# Substitutions in a nanobody against a Cytophagales four helix bundle protein

The target was a four helix bundle protein from Cytophagales, possibly one domain of the full protein.

Target sequence: MKLRHNFKNLMVWNKAVDMAVKVYQITSKFPNEEKFGMTSQMRRSSVSIPSNIAEGTARNSSKAFTNSLDISLGESFELETQTIIARRVGLLTQDDFESINHDIDEIQKMIIGFKSTVEQNPY

Starting nanobody (VHH), numbered sequentially along the chain: EVQLVESGGRLVRTGGSLRLSCAASGFTSNIKMYGWFRQAPGKEREVVAAIKVVSDYSWHADFVKGRFTISRDNAKNTVYLQMNSLKPEDTAVYYCAAFVRQGPGRYASYWGQGTQVTVSS

Folding the sequences together gives this model.
Amino acid sequence: MKLRHNFKNLMVWNKAVDMAVKVYQITSKFPNEEKFGMTSQMRRSSVSIPSNIAEGTARNSSKAFTNSLDISLGESFELETQTIIARRVGLLTQDDFESINHDIDEIQKMIIGFKSTVEQNPY
Amino acid sequence: EVQLVESGGRLVRTGGSLRLSCAASGFTSNIKMYGWFRQAPGKEREVVAAIKVVSDYSWHADFVKGRFTISRDNAKNTVYLQMNSLKPEDTAVYYCAAFVRQGPGRYASYWGQGTQVTVSS
């Protein structure tokens, strides 16, 4: 039996979308010279997290789904690295850094738990 | 490729303590996160605790908060689960897992074979 999810009902997807919106709002404050640098990179990484979760729900097997979740988790580590760099070079305030990283930590926890659930219900 | 070997699981009495170890070998420099999971008879596998390699940020499931602590020793590529105030409901096979970057755009999870913890009343 194929595992079917409405990804819009997934808490992890909703939190990841909200985080991506927050990244857009925060990076809108970055200087214009970052338009094709850190602004673009952080936005791309943040959008990739919920995108890979949603794509995974459409895959034909639990293995393919967990592979998509691994990609999403990996993108969350890329975003985390970008926020650390952005903080250290003064593009992010401490408050904005902490806000994004709190979201990243929660999303990583949710992806790991969700992946375990998917692996235990193979199709 | 990463190999994980758990150890330390055994029979203990209610209220006792136990420390599980998970030794990582292979391409360990690319491990991003470790986790402890457990699976009790007739139940689904569940996350117990996890720890990130770069930040050392860790979290624990609510059902073990205050009793279990995840930690790691970077020099030994080893992650630990200190288990205190053990209860019979903690009886399970405990698994170590690692989330690993295998290369550009490639990520995978690796699992150990598990170690049995049995808590007697």

Every structure and outcome here was computed, and none was measured in an assay.

## Met33→Ile

The modeled complex suggested that Met33→Ile loosened binding relative to the starting design, which remained the incumbent. Met33, in CDR1, had rested against the target's Phe77, Gln108 and Ile112. Isoleucine kept the hydrophobic partners but lost Gln108, probably because a shorter, β-branched side chain cannot reach as far as a flexible methionine.

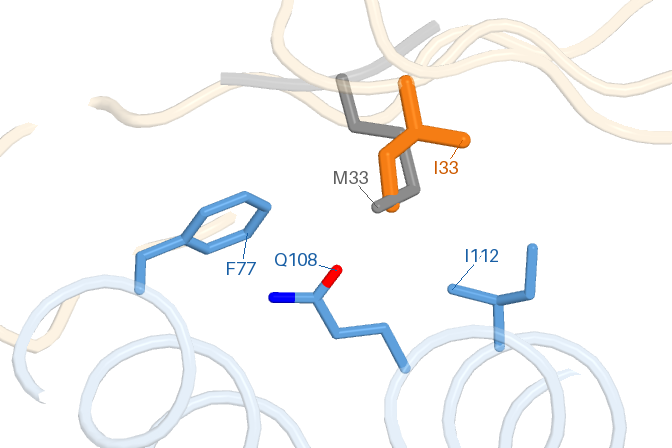
Met33→Ile near target Phe77, Gln108 and Ile112, with the old side chain in gray, the new one in orange and target residues in blue. Each close-up shows one of several predicted models, with close polar atoms joined by dashes; the text follows the consensus of the predictions, so the two can differ.

## Lys52→Tyr/Trp59→Tyr

Against the target, the Lys52→Tyr/Trp59→Tyr form was predicted to perform far worse than the incumbent and was dropped. In CDR2, Lys52 had formed salt bridges with target Glu80 and Asp105, hydrogen-bonded to Gln108 and leaned on Phe77, while Trp59 had covered target Lys109 and Ile112.

The mutant could not be placed reliably, so its contacts were unknown. Removing a positive charge from between acidic residues was a plausible cause, but the smaller ring at position 59 may also have mattered.

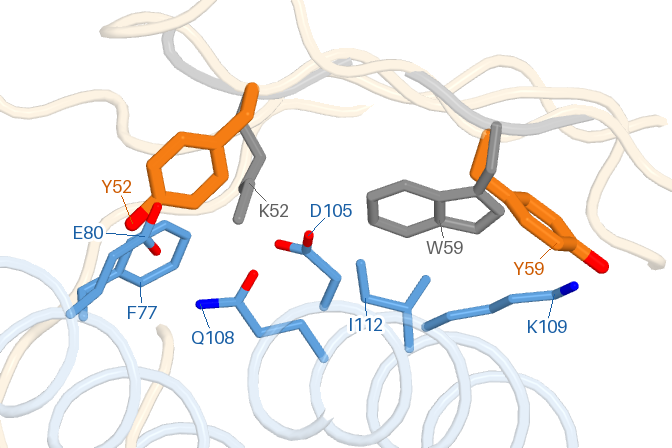
Lys52→Tyr/Trp59→Tyr laid onto the earlier design's pose, with target Phe77, Glu80, Asp105, Gln108, Lys109 and Ile112.

## Gly105→Arg

The Gly105→Arg mutant's predicted grip on the target was tighter than before, and it became the incumbent. Glycine at this CDR3 position had made no lasting contact, whereas arginine reached target Glu75 and formed a salt bridge. The gain likely came from pairing a long, positive side chain with an available carboxylate, at a position with no side-chain contact to give up.

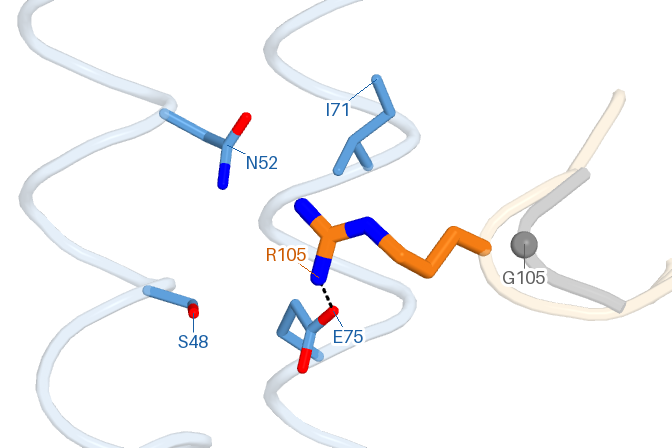
Gly105→Arg with target Ser48, Asn52, Ile71 and Glu75.

## Tyr57→His/Ala108→Glu

Modeling suggested that Tyr57→His/Ala108→Glu left binding about the same, so the incumbent stayed. Tyr57 in CDR2 had lain against target Asp105, which the smaller histidine only grazed. In CDR3, alanine and glutamate at position 108 both merely brushed target Asp70, and elsewhere the binder's Met33 picked up target Leu73. Both substituted positions seemed tolerant, although opposing effects could have canceled.

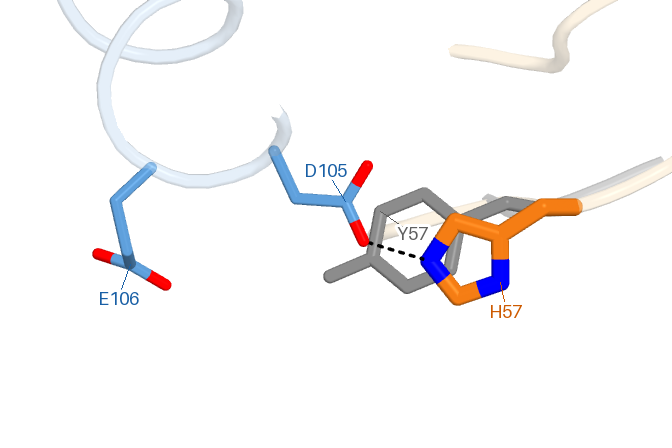
Tyr57→His with target Asp105 and Glu106.

## Trp59→Asp

The Trp59→Asp form performed worse than the incumbent in the prediction and was not kept. Aspartate gave CDR2 a salt bridge to target Lys109, at the price of tryptophan's packing against Lys109 and Ile112. Contacts also shifted elsewhere, with the binder's Glu44 leaving target Gln120 and its Trp111 meeting target Ser116. A surface charge pair must compete with water, and this one apparently could not replace a broad ring lying over nonpolar atoms.

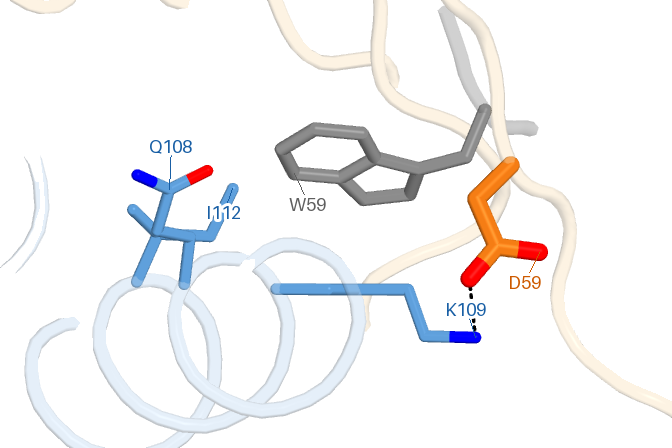
Trp59→Asp with target Gln108, Lys109 and Ile112.

## Phe99→Asn

With Phe99→Asn, the computed grip was far looser than before, and the mutant was discarded. Phe99 in CDR3 had spread across target Asp70, Leu73, Gly74 and Phe77. Asparagine still touched Leu73 and hydrogen-bonded to Asp70, but no longer reached Gly74 or Phe77. New contacts elsewhere, including binder Tyr107 against target Ile71, did not compensate. A small polar amide was probably poor cover for this largely nonpolar stretch of helix.

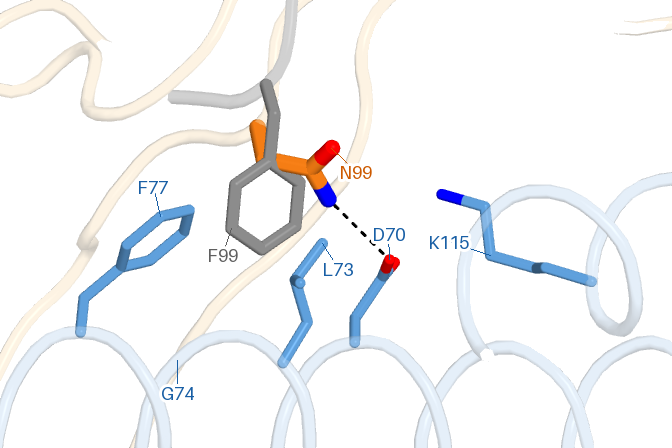
Phe99→Asn with target Asp70, Leu73, Gly74, Phe77 and Lys115.

## Phe99→His

The modeled complex indicated that Phe99→His weakened binding, so the incumbent kept its phenylalanine. Histidine preserved the packing against target Asp70, Leu73, Gly74 and Phe77 and even added a hydrogen bond to the Gly74 backbone, so the contacts alone did not explain the loss. Since it cost less than asparagine had, one reading is that a ring helped here but burying polar atoms carried a penalty.

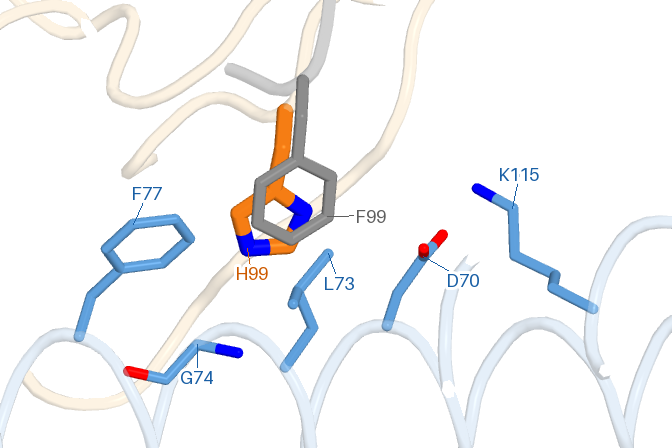
Phe99→His with target Asp70, Leu73, Gly74, Phe77 and Lys115.

## Lys52→Val/Ser109→Arg

The Lys52→Val/Ser109→Arg form was predicted to fare far worse than the incumbent and was rejected. No dependable bound arrangement emerged. Valine could not have supplied Lys52's salt bridges to target Glu80 and Asp105, or its hydrogen bond to Gln108. In CDR3, Ser109 had hydrogen-bonded to target Lys115, an awkward neighbor for a positive arginine. Either substitution, or both, could have been responsible.

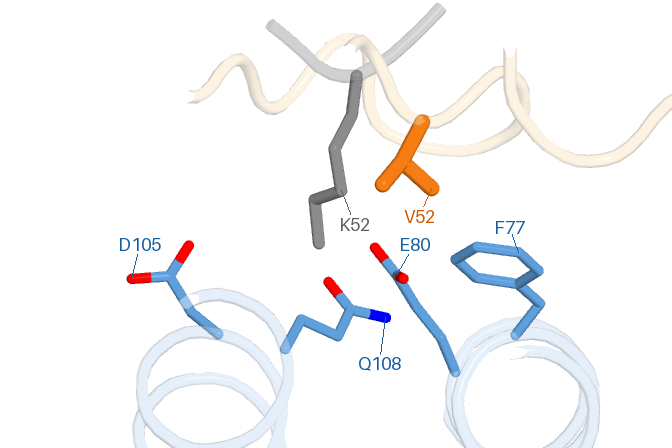
Lys52→Val with target Phe77, Glu80, Asp105 and Gln108.

## Lys32→Arg/Tyr107→Phe

The Lys32→Arg/Tyr107→Phe mutant's modeled hold was tighter than before, and both substitutions joined Arg105 in the incumbent. In CDR1, arginine lay against target Phe77 just as lysine had. In CDR3, Tyr107 had touched target Gly74 and hydrogen-bonded to its backbone and to Glu78. Phenylalanine gave up those bonds and settled across target Asp70, Leu73, Gly74 and Phe77, while the binder's Phe99 shifted from target Asp70 toward Ile112.

Losing the hydroxyl may have freed the ring to cover more nonpolar surface, but neither substitution was tested alone.

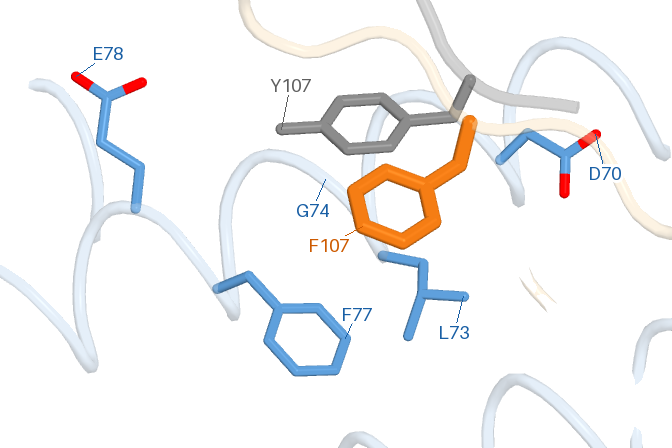
Tyr107→Phe with target Asp70, Leu73, Gly74, Phe77 and Glu78.

## Phe99→Arg/Ser109→Arg

Modeling suggested that Phe99→Arg/Ser109→Arg greatly loosened binding, and the incumbent stood. Phe99 had been lying against target Leu73 and Ile112, with Ser109 bonded to target Lys115. The mutant's position on the target was too uncertain to read contacts from. Presumably it suffered from charge on a hydrophobic patch, charge beside a lysine, or both.

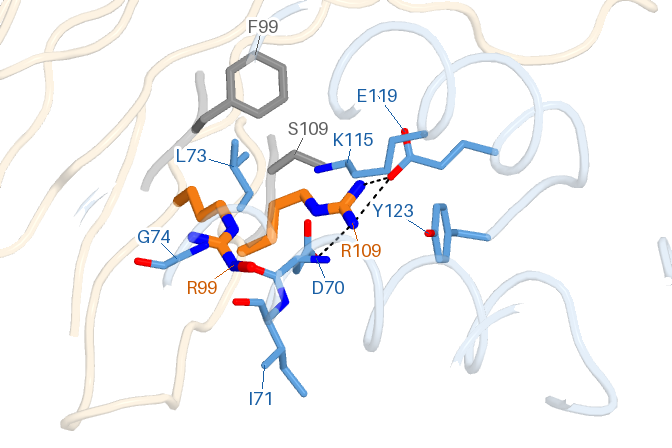
Phe99→Arg/Ser109→Arg with target Asp70, Ile71, Leu73, Gly74, Lys115, Glu119 and Tyr123.

## Phe99→His/Ser109→Arg

Against the target, Phe99→His/Ser109→Arg was computed to perform far worse than the incumbent and was set aside. His99 kept target Leu73 but lost Ile112. Arg109 reached a salt bridge with target Glu119, but replaced serine's hydrogen bond to Lys115 with a close approach of like charges. The binder's framework residues Phe37, Glu44 and Arg45 also lost contacts at target Ser116 and Asn121, despite gains elsewhere.

Histidine alone had cost less in an earlier incumbent, which hinted that Arg109 added to the damage.

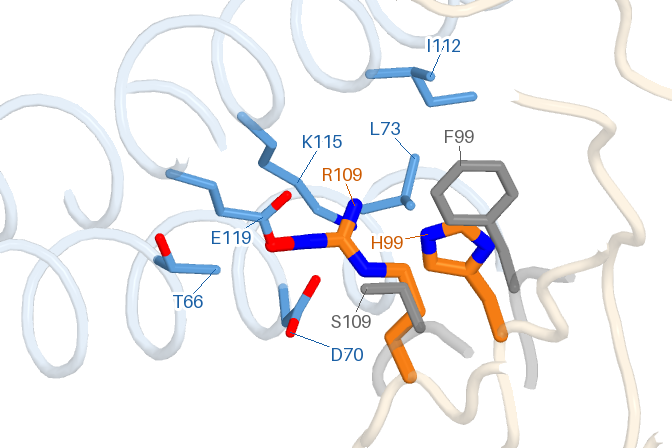
Phe99→His/Ser109→Arg with target Thr66, Asp70, Leu73, Ile112, Lys115 and Glu119.

## Trp59→Tyr/Arg105→Leu

The expected grip of the Trp59→Tyr/Arg105→Leu mutant was far looser than before, and neither substitution was kept. In the incumbent, Trp59 had lain against target Gln108 and Lys109, and Arg105 had paired with target Glu75 and Glu78 despite the target's Arg44 nearby.

No trustworthy complex was obtained for the mutant. Leucine could not have maintained those salt bridges, and tyrosine offers less surface than tryptophan, but their shares of the loss could not be separated.

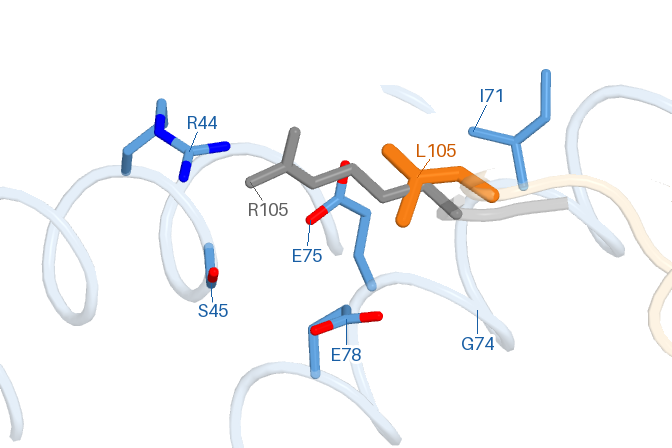
Arg105→Leu with target Arg44, Ser45, Ile71, Gly74, Glu75 and Glu78.

## Arg32→Tyr

The modeled complex pointed to weaker binding with Arg32→Tyr, so arginine stayed. Tyrosine retained this CDR1 position's contact with target Phe77 and added Leu73. Meanwhile, the binder's Phe107 lost those same residues and picked up target Ile71. The new ring may have competed with CDR3 for a patch that was already covered.

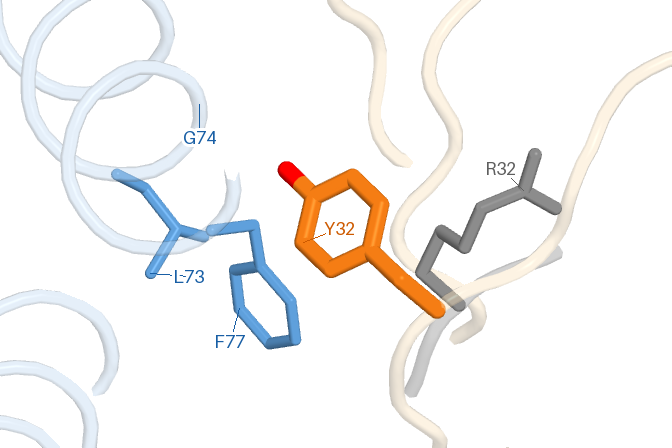
Arg32→Tyr with target Leu73, Gly74 and Phe77.

## Phe99→Met/Phe107→Val

The Phe99→Met/Phe107→Val form was predicted to outperform the incumbent and replaced it. Met99 touched target Leu73 and Ile112, as phenylalanine had. Val107 still covered target Leu73, Gly74 and Phe77, and its backbone now hydrogen-bonded to the backbone of Asp70.

Next door, the binder's Arg106 joined the interface, forming a salt bridge with target Asp70 and a hydrogen bond to Asn67. A smaller residue at 107 may have let CDR3 sit closer to the helix, though this mutant alone could not assign the credit.

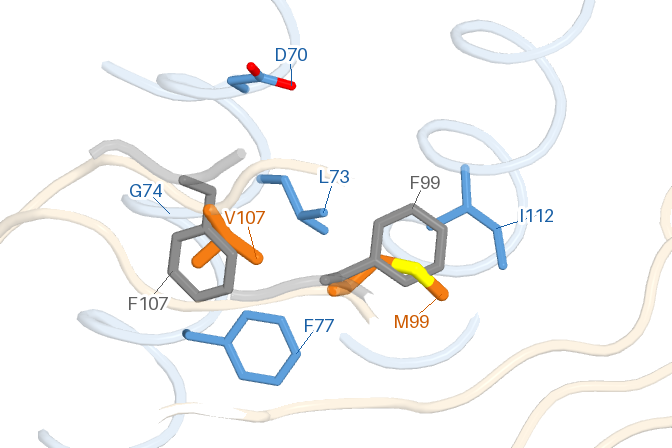
Phe99→Met/Phe107→Val with target Asp70, Leu73, Gly74, Phe77 and Ile112.

## Met99→Phe

The Met99→Phe mutant's predicted grip was tighter than before, and this reversion became the incumbent. Methionine had touched target Leu73 and Ile112, while the restored ring touched only Ile112. The binder's Glu44 regained target Gln120, but its Met33 lost target Gln108 and its Val107 lost target Phe77, so the contacts gave no clear explanation. A rigid ring may simply have suited the site better than a flexible chain.

The design now differed from the Phe107 incumbent only by Val107, which pointed to valine as the source of the preceding gain.

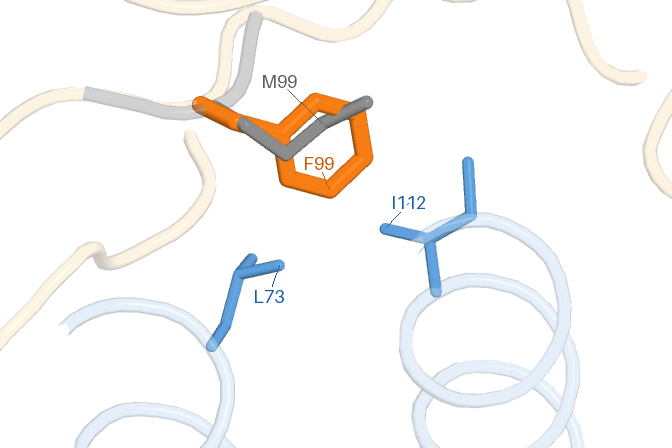
Met99→Phe with target Leu73 and Ile112.

## Ala108→Ser

The modeled complex suggested that Ala108→Ser made no appreciable difference to binding, and alanine was retained. Alanine had only skimmed target Asp70 and Lys115, whereas serine hydrogen-bonded to Asp70. At this lightly engaged CDR3 position, the new bond was probably worth about as much as the bonds to water it replaced.

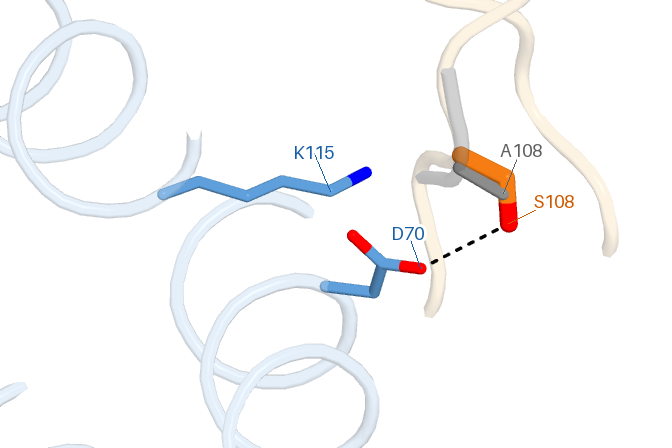
Ala108→Ser with target Asp70 and Lys115.

## The resulting design and what the target wants

The best design was the one left by the Met99→Phe reversion. It carried Lys32→Arg/Gly105→Arg/Tyr107→Val relative to the start and was predicted to bind far better, with a confidently modeled interface.

Final sequence: EVQLVESGGRLVRTGGSLRLSCAASGFTSNIRMYGWFRQAPGKEREVVAAIKVVSDYSWHADFVKGRFTISRDNAKNTVYLQMNSLKPEDTAVYYCAAFVRQGPRRVASYWGQGTQVTVSS

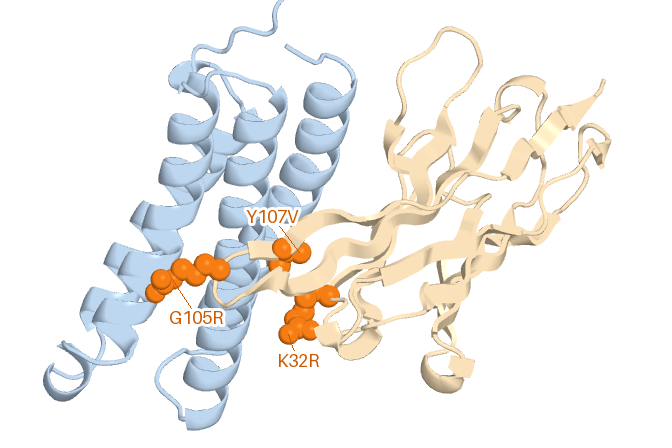
The whole final complex, with the target in pale blue, the binder in pale orange and side chains that differ from the start as orange spheres.

The predictions favored nonpolar cover for the target's Leu73, Gly74, Phe77 and Ile112. On the binder, that meant a long methionine at 33, tryptophan at 59, phenylalanine at 99 and a compact valine at 107.

Around that patch, they favored positive side chains facing the target's acids: Lys52 toward Glu80 and Asp105, Arg105 toward Glu75, and Arg106 toward Asp70. Of these, only Arg105 was tested by a single substitution. The best model also kept a small, neutral Ser109 beside target Lys115, with framework residues Phe37, Glu44 and Arg45 along the target's Ser116 to Asn121 stretch. Binder position 108 appeared to offer little.

The predictions argued against polar residues at binder position 99, isoleucine at 33, tyrosine at 32, and trading Trp59's packing for a salt bridge. Every mutant that removed Lys52 or introduced Arg109 fared far worse in the models, so both moves look worth avoiding, although each always came with another substitution.